# Reshaping a minibinder against a glutaredoxin family protein

Our target was a glutaredoxin family protein from Micrococcaceae: MSDHVHVEVLTKPGCHLCAEALATTEAACAEFGLSYTETNIENDAALLTQFAEEIPVLRINGTVRDFWKFDPARLRRLLAEATGPSAGR

We started from this 92-residue minibinder: SRHQRIPAERRRLMAQQRRKARAAVRELHRVARSKRRIRAVMRRQKASWKEATDQVTPLVDASPSPEAERALDELKEMYRQFMRVVRRLLAQ

Predicted structure:
Amino acid sequence: MSDHVHVEVLTKPGCHLCAEALATTEAACAEFGLSYTETNIENDAALLTQFAEEIPVLRINGTVRDFWKFDPARLRRLLAEATGPSAGR
Amino acid sequence: SRHQRIPAERRRLMAQQRRKARAAVRELHRVARSKRRIRAVMRRQKASWKEATDQVTPLVDASPSPEAERALDELKEMYRQFMRVVRRLLAQ
């Protein structure tokens, strides 16, 4: 398992798109032997201010790379880049 | 070989969408006193952004590169910034 890649999905209760986004993230992460974190923003004022209207949000190593509907093919490419030879420590 | 044709077309589509995004923000400010008109601009720009994404995504899939991935990031960011203006205007 890779300790260099942090995959995070920001969600909140009542999010209509979150189930599909989480399923896509889980499938892609499993292909790469990675885990991911689901972060509920409901009680975090800073995260709500930034992201409430963009949920679900995909972050990889702290950088937002997708939102609302995640593209499975792109997610695989992003994970391959994050885990590949050119990836930083 | 036409290996440069795909990135050139992607760049053309991105330049076009940048112009459309800037024009959409200008239109929001022109109609800022009417929530109905703001929502109409919002719907048109959402359709425009979806169309651009549908056109660009296959080009990225066909010729992946760091530049191509940055183009998809830029499409997402342009739409996020447009929607921030929409939300600000609807809240006033």
């Amino acid at each position: 398992m890779s300790d260099h890649v942090h995959v995070e999905v920001l969600t909140k209760p009542g999010c209509h798109l979150c189930a599909e986004a989480l399923a896509t993230t889980e499938a892609a992460c499993a292909e790469f032997g990675l885990s991911y974190t689901e972060t509920n923003i409901e009680n975090d004022a800073a995260l709500l201010t930034q992201f409430a209207e963009e949920i679900p949000v995909l972050r990889i190593n702290g950088t937002v790379r997708d939102f609302w509907k995640f593209d499975p093919a792109r997610l695989r490419r992003l994970l391959a880049e994050a885990t590949g030879p050119s990836a930083g420590r | 070989s036409r290996h440069q044709r795909i990135p050139a077309e992607r760049r053309r589509l991105m330049a076009q969408q940048r112009r459309k995004a800037r024009a959409a923000v200008r239109e929001l400010h022109r109609v800022a006193r009417s929530k109905r008109r703001i929502r109409a601009v919002m719907r048109r720009q959402k359709a425009s952004w979806k169309e651009a994404t549908d056109q660009v995504t296959p080009l990225v899939d066909a010729s992946p590169s760091p530049e191509a991935e940055r183009a998809l990031d830029e499409l997402k960011e342009m739409y996020r910034q447009f929607m921030r203006v929409v939300r600000r205007l609807l809240a006033q």

The target site combined a hydrophobic patch of Val64, Phe67 and Trp68 with plenty of charge: acidic Glu53, Glu54, Asp66 and Asp71, and basic Lys69, Arg74 and Arg77. The binder met it with its second and third helices.

Every structure and outcome here was computed, and no experiment has tested these predictions of interface quality. A script chose the swaps, all in the binder, and each variant was built from and compared with the best design so far.

## Around the target's Arg77 and Phe67

The first variant, p.Glu69Met, was a far poorer predicted binder. From helix 3, Glu69 had formed salt bridges with the target's Arg74 and Arg77. With methionine, no reliable pose emerged, suggesting that these arginines needed a polar partner.

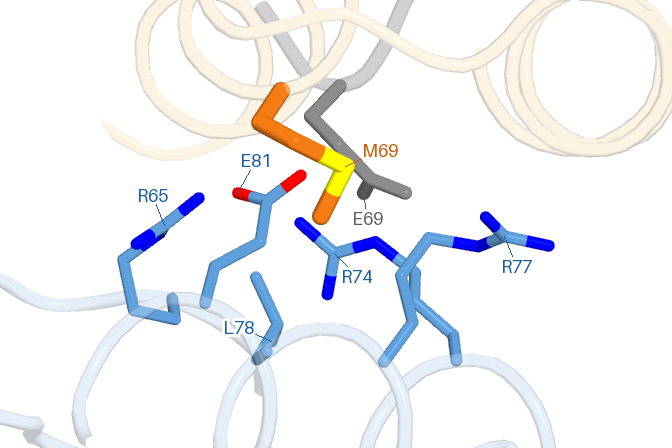
The p.Glu69Met swap, with the old side chain in gray, the new one in orange and target residues, including Arg74 and Arg77, in blue. These views use one predicted model apiece and draw its polar contacts as dashes; the text counts only contacts that most of the models share.

With p.Arg80Lys, predicted binding was greatly reduced. Arg80, also in helix 3, had lain against the target's Val64 and Phe67 while pairing with its Glu54. Lysine kept the charge, yet the pose became uncertain, so arginine's reach and flat guanidinium group probably mattered.

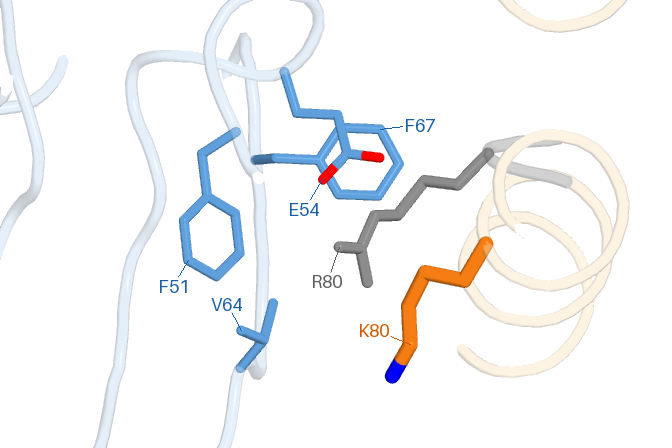
The p.Arg80Lys swap beside target Glu54, Val64 and Phe67.

In the loop between those helices, p.Pro64Leu decreased predicted affinity. Proline had only grazed the target's Arg77, which hardly explained why the variant could not be placed with confidence. Perhaps its rigid ring had steadied the loop.

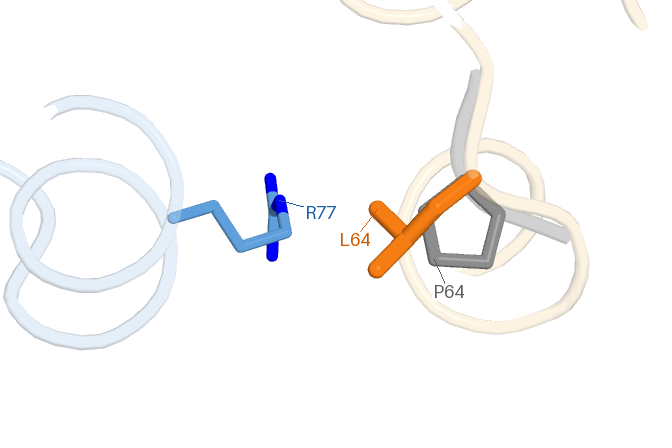
The p.Pro64Leu variant laid onto the earlier pose, near target Arg77.

Together, p.Asp61Asn and p.Tyr79Phe improved predicted binding and gave us a new best design so far. In helix 2, Asp61's salt bridge with target Arg77 gave way to hydrogen bonds from Asn61 to target Asp71 and Arg77; a neutral amide can partner either charge. In helix 3, Tyr79 had touched the target's Phe67 and Trp68, and Phe79, lacking the hydroxyl, stayed against Trp68. Binder Lys46 also gained a salt bridge with target Glu53, and binder Thr57 settled against target Asp71. Neither swap was tried alone, so neither could take the credit.

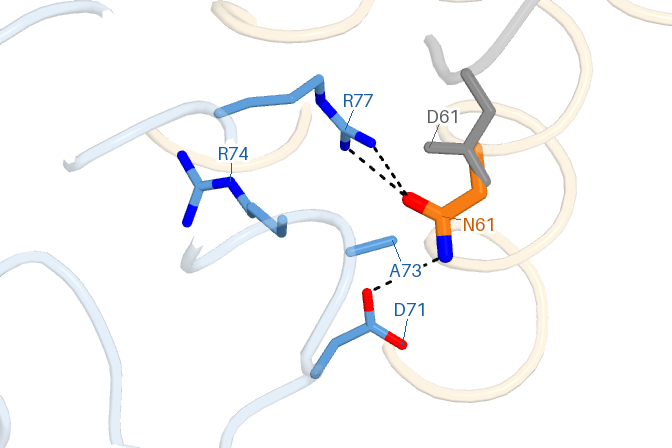
The p.Asp61Asn swap with target Asp71 and Arg77.

## Helix 2 and the target's Glu53 and Asp71

Next came p.Lys46Asn, which was predicted to be damaging. Asparagine kept lysine's contact with target Trp68 but, being short and neutral, lost the salt bridge to target Glu53. Binder Arg87 also let go of target Gln50.

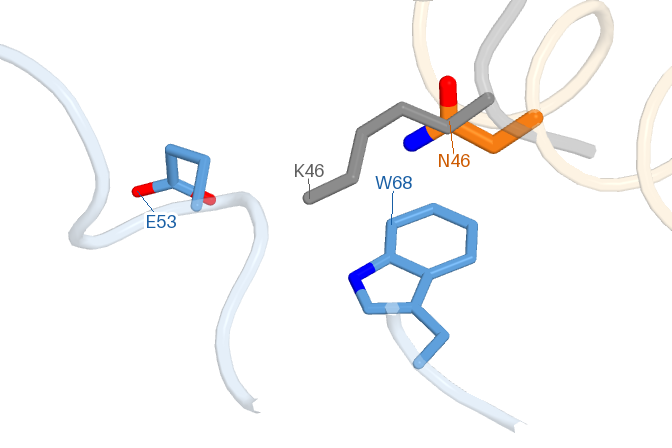
The p.Lys46Asn swap beside target Glu53 and Trp68.

Combining p.Asn61Arg with p.Glu69Leu sharply decreased predicted affinity. The old residues had made polar contacts with the target's Asp71, Arg74 and Arg77, and the variant had no dependable pose. A positive charge near those arginines, a nonpolar partner for them, or both could have been responsible.

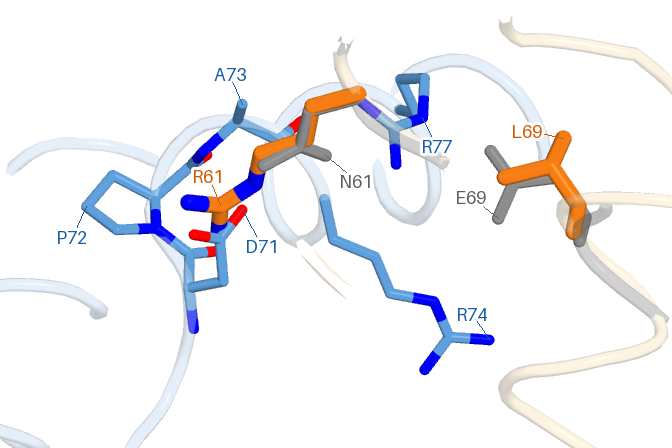
The p.Asn61Arg and p.Glu69Leu variant laid onto the earlier pose, near target Asp71, Arg74 and Arg77.

The p.Val60Arg variant was a poorer predicted binder. Valine had merely brushed target Arg77, whereas arginine formed a salt bridge with target Asp71. However, binder Thr57 lost its contact with that aspartate, and binder Asn61 lost its hydrogen bonds. The new bridge apparently cost more than it supplied.

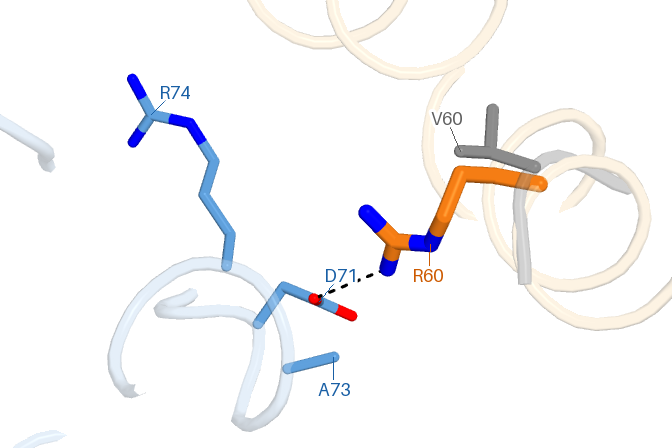
The p.Val60Arg swap near target Asp71, with the old binder laid onto the new pose.

Predicted binding was greatly reduced when p.Asn61Ser arrived with p.Phe79Asn. Serine may have been too short to replace Asn61's hydrogen bonds, while asparagine at 79 offered no ring to target Trp68. The modelled complex was unreliable, and the effects could not be separated.

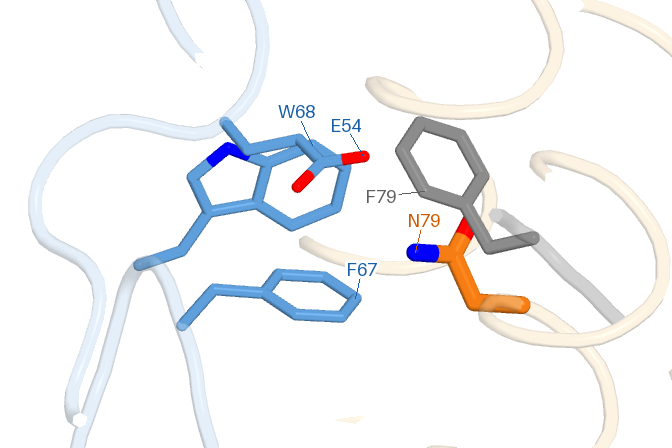
The p.Phe79Asn swap with target Phe67 and Trp68.

On its own, p.Asn61His was predicted to be highly damaging. Histidine kept the hydrogen bond to target Asp71 but not to target Arg77, and binder Glu69 and Leu72 lost contacts with target Arg74. The bulkier ring may have upset the local fit, despite new hydrogen bonds from binder Lys76 to the target backbone.

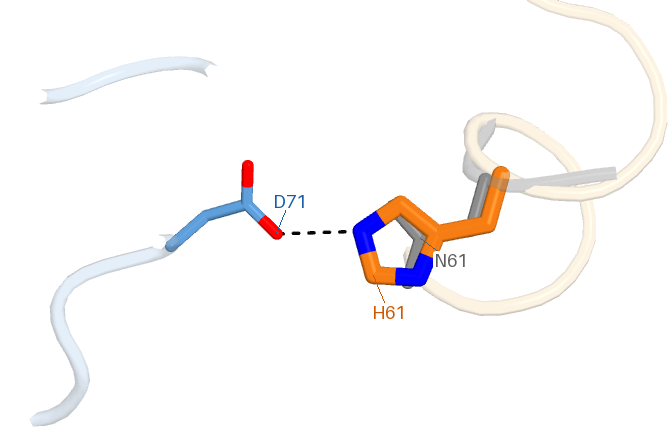
The p.Asn61His swap beside target Asp71, with the old binder laid onto the new pose.

## Along the face of helix 3

The swap p.Met83Leu left predicted binding essentially unchanged and was not carried forward. Methionine had rested against target Glu53, while the shorter, branched leucine only skimmed it and neighbouring Glu54. Binder Lys46 lost its salt bridge, but binder Pro64 and Arg80 gained packing contacts, so gains and losses may have cancelled.

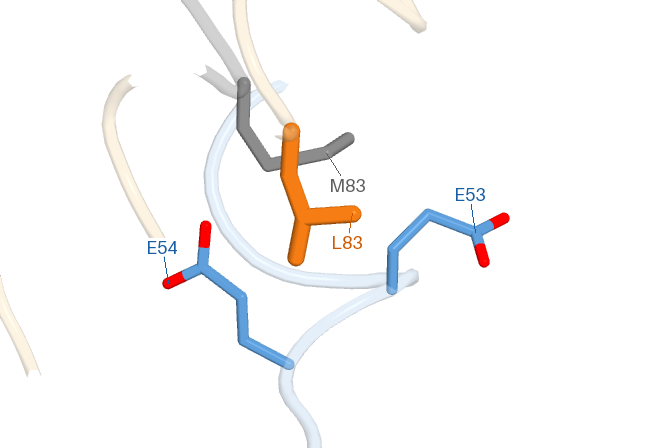
The p.Met83Leu swap with target Glu53 and Glu54.

A charge reversal, p.Lys76Asp, gave a much poorer predicted binder. Lysine had lain along target Phe67 and formed a salt bridge with target Asp66. Aspartate instead paired with the target's Arg74 and came close to its like-charged Glu81 as the pose shifted. A long, positive side chain seemed to help keep the helix in register.

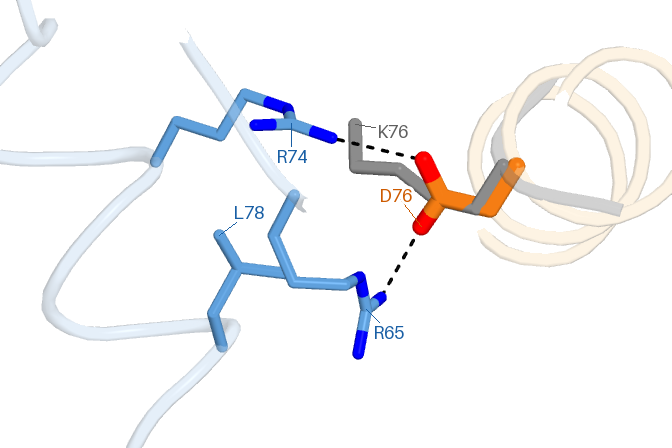
The p.Lys76Asp swap near target Arg65 and Arg74, with the old binder laid onto the new pose.

With p.Glu69His, predicted affinity increased, and the swap joined the best design so far. Glutamate's salt bridges were gone, but histidine lay against target Arg77 and hydrogen-bonded to it. Elsewhere, binder Asp54 gained a salt bridge with target Lys69, and binder Lys76 a hydrogen bond to the backbone of target Phe67, while binder Asn61 and Asp73 lost links to target Arg77 and Arg65, respectively. Recall the methionine here: polarity, more than negative charge, appeared to be what counted.

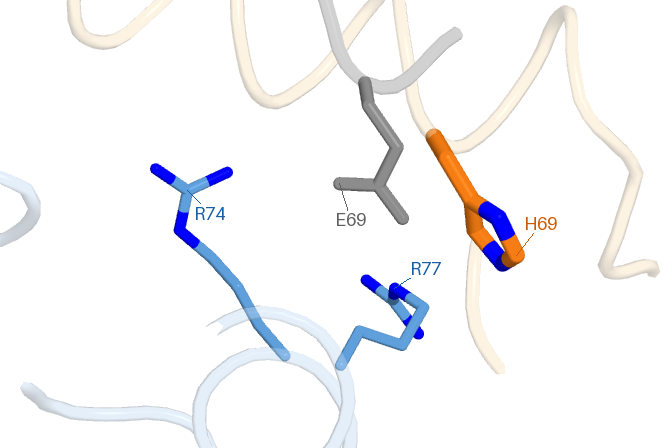
The p.Glu69His swap beside target Arg74 and Arg77.

## Between the target's Glu53, Trp68 and Arg74

Back in helix 2, p.Lys50His greatly reduced predicted binding. Lysine had rested on target Trp68, whereas histidine met the target's Asp66 and Arg74 in a different pose. Lysine's long carbon chain can lie across an aromatic ring, which may have helped position the binder.

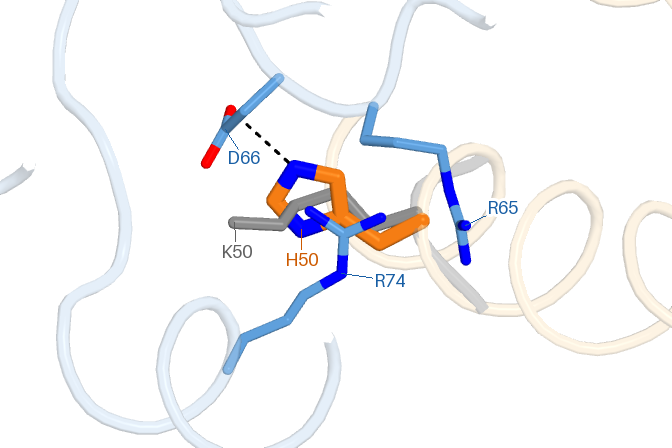
The p.Lys50His swap near target Asp66 and Arg74, with the old binder laid onto the new pose.

In the same helix, p.Met42Leu was predicted to be advantageous and was kept in the best design so far. Both side chains sat against target Glu53, so the contacts did not explain the gain.

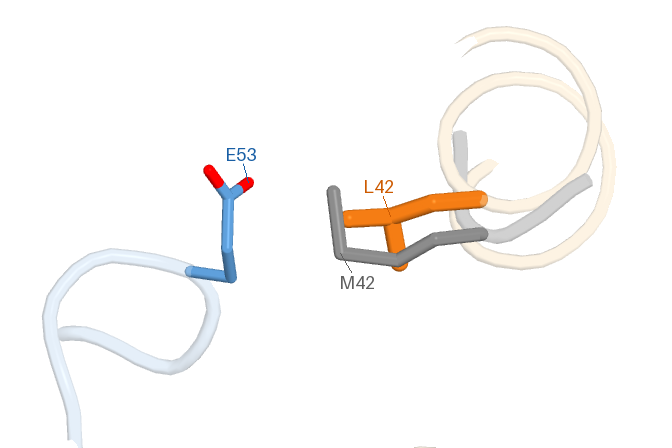
The p.Met42Leu swap beside target Glu53.

Predicted affinity decreased with p.Leu72Tyr in helix 3. Tyrosine retained leucine's contact with target Arg74 and added a hydrogen bond to target Asp66, but binder Arg87 lost its packing against target Gln50. Accommodating the larger ring may have loosened the far end of the helix.

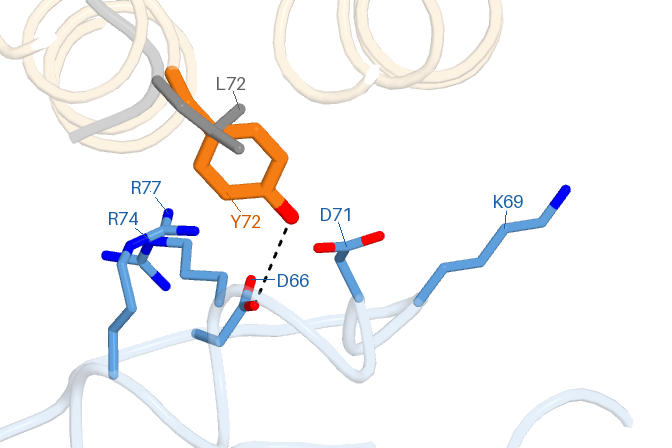
The p.Leu72Tyr swap with target Asp66 and Arg74.

The pair p.Thr57Lys and p.Arg87Asn made a far poorer predicted binder. Thr57 had touched target Asp71, but lysine found no lasting partner. Asn87 kept the hydrogen bond to the backbone of target Gln50, without arginine's packing there or its salt bridge to target Glu54. Binder Asp54, Asn61 and Leu72 lost contacts too, and either swap could have contributed.

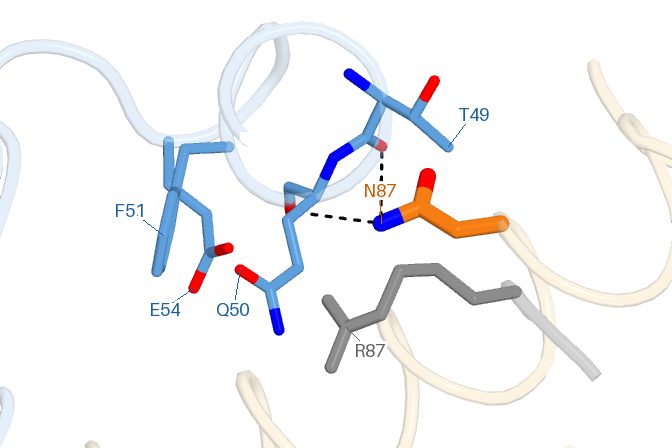
The p.Arg87Asn swap near target Gln50 and Glu54.

Another pair, p.Gln17Arg and p.Lys50Met, was predicted to be severely damaging. Position 17, in helix 1, made no consistent target contact before or after. Position 50 left the target's Trp68 for its Phe67 and Arg74, and the pose moved. That echoed histidine at 50 and hinted that lysine's charged tip mattered too, though this variant did not isolate it.

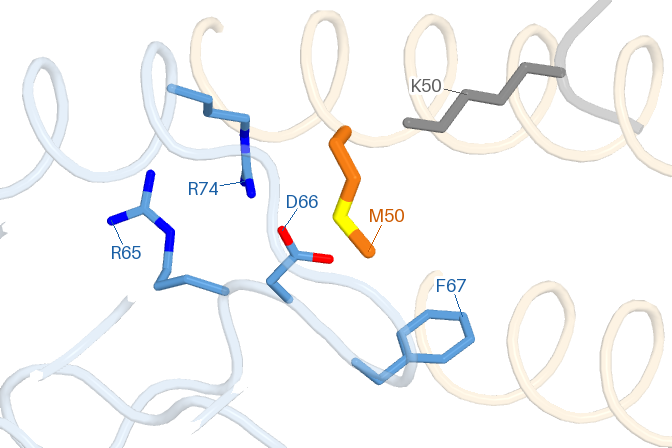
The p.Lys50Met swap near target Phe67 and Arg74, with the old binder laid onto the new pose.

With p.Phe79Leu, predicted affinity decreased steeply. By then Phe79 lay against both Phe67 and Trp68 of the target, and leucine yielded no trustworthy pose. Hydrophobicity alone apparently could not replace a broad aromatic face.

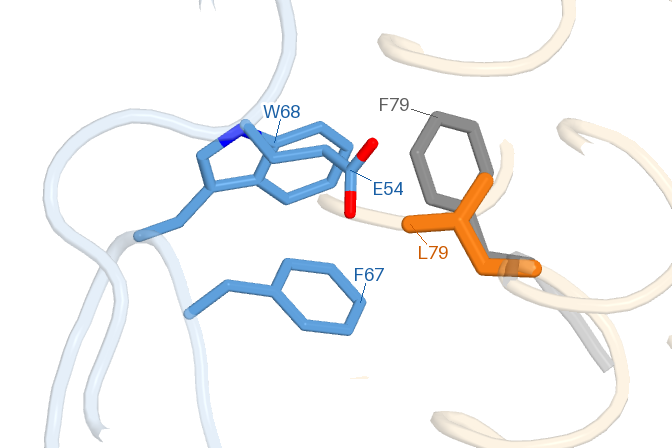
The p.Phe79Leu variant laid onto the earlier pose, near target Phe67 and Trp68.

## The whole interface

The best design overall had this sequence: SRHQRIPAERRRLMAQQRRKARAAVRELHRVARSKRRIRAVLRRQKASWKEATDQVTPLVNASPSPEAHRALDELKEMFRQFMRVVRRLLAQ

It carried p.Met42Leu, p.Asp61Asn, p.Glu69His and p.Tyr79Phe, and was a far better predicted binder than the start, with a confidently modelled interface.

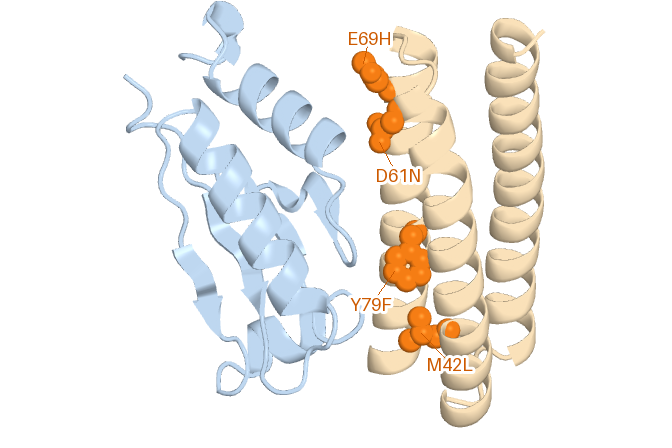
The final complex, with the target in pale blue, the binder in pale orange and the changed side chains as orange spheres.

So what did this target want? Over its hydrophobic patch, the predictions favored an aromatic ring at binder position 79, with binder Trp49 and Lys50 against target Trp68 and binder Arg80 across target Val64 and Phe67. They favored long, positive side chains that both packed and paired: binder Lys46, Lys76 and Arg87, facing target Glu53, Asp66 and Glu54, respectively. Beside that Glu53, leucine was preferred at binder position 42, while 83 tolerated methionine or leucine.

Near the target's Asp71 and Arg77, the predictions favored polar partners of modest size, namely binder Thr57, Asn61 and His69. Binder Leu72 and Asp73 met target Arg74, and binder Asp54 paired with target Lys69.

The predictions argued against a nonpolar residue at binder position 69, extra bulk at 60, 61 or 72, an acid at 76, loss of the ring at 79, and the replacements tried for Lys46, Lys50, Pro64 and Arg80. They also discouraged gaining a salt bridge or hydrogen bond at the expense of contacts already in place.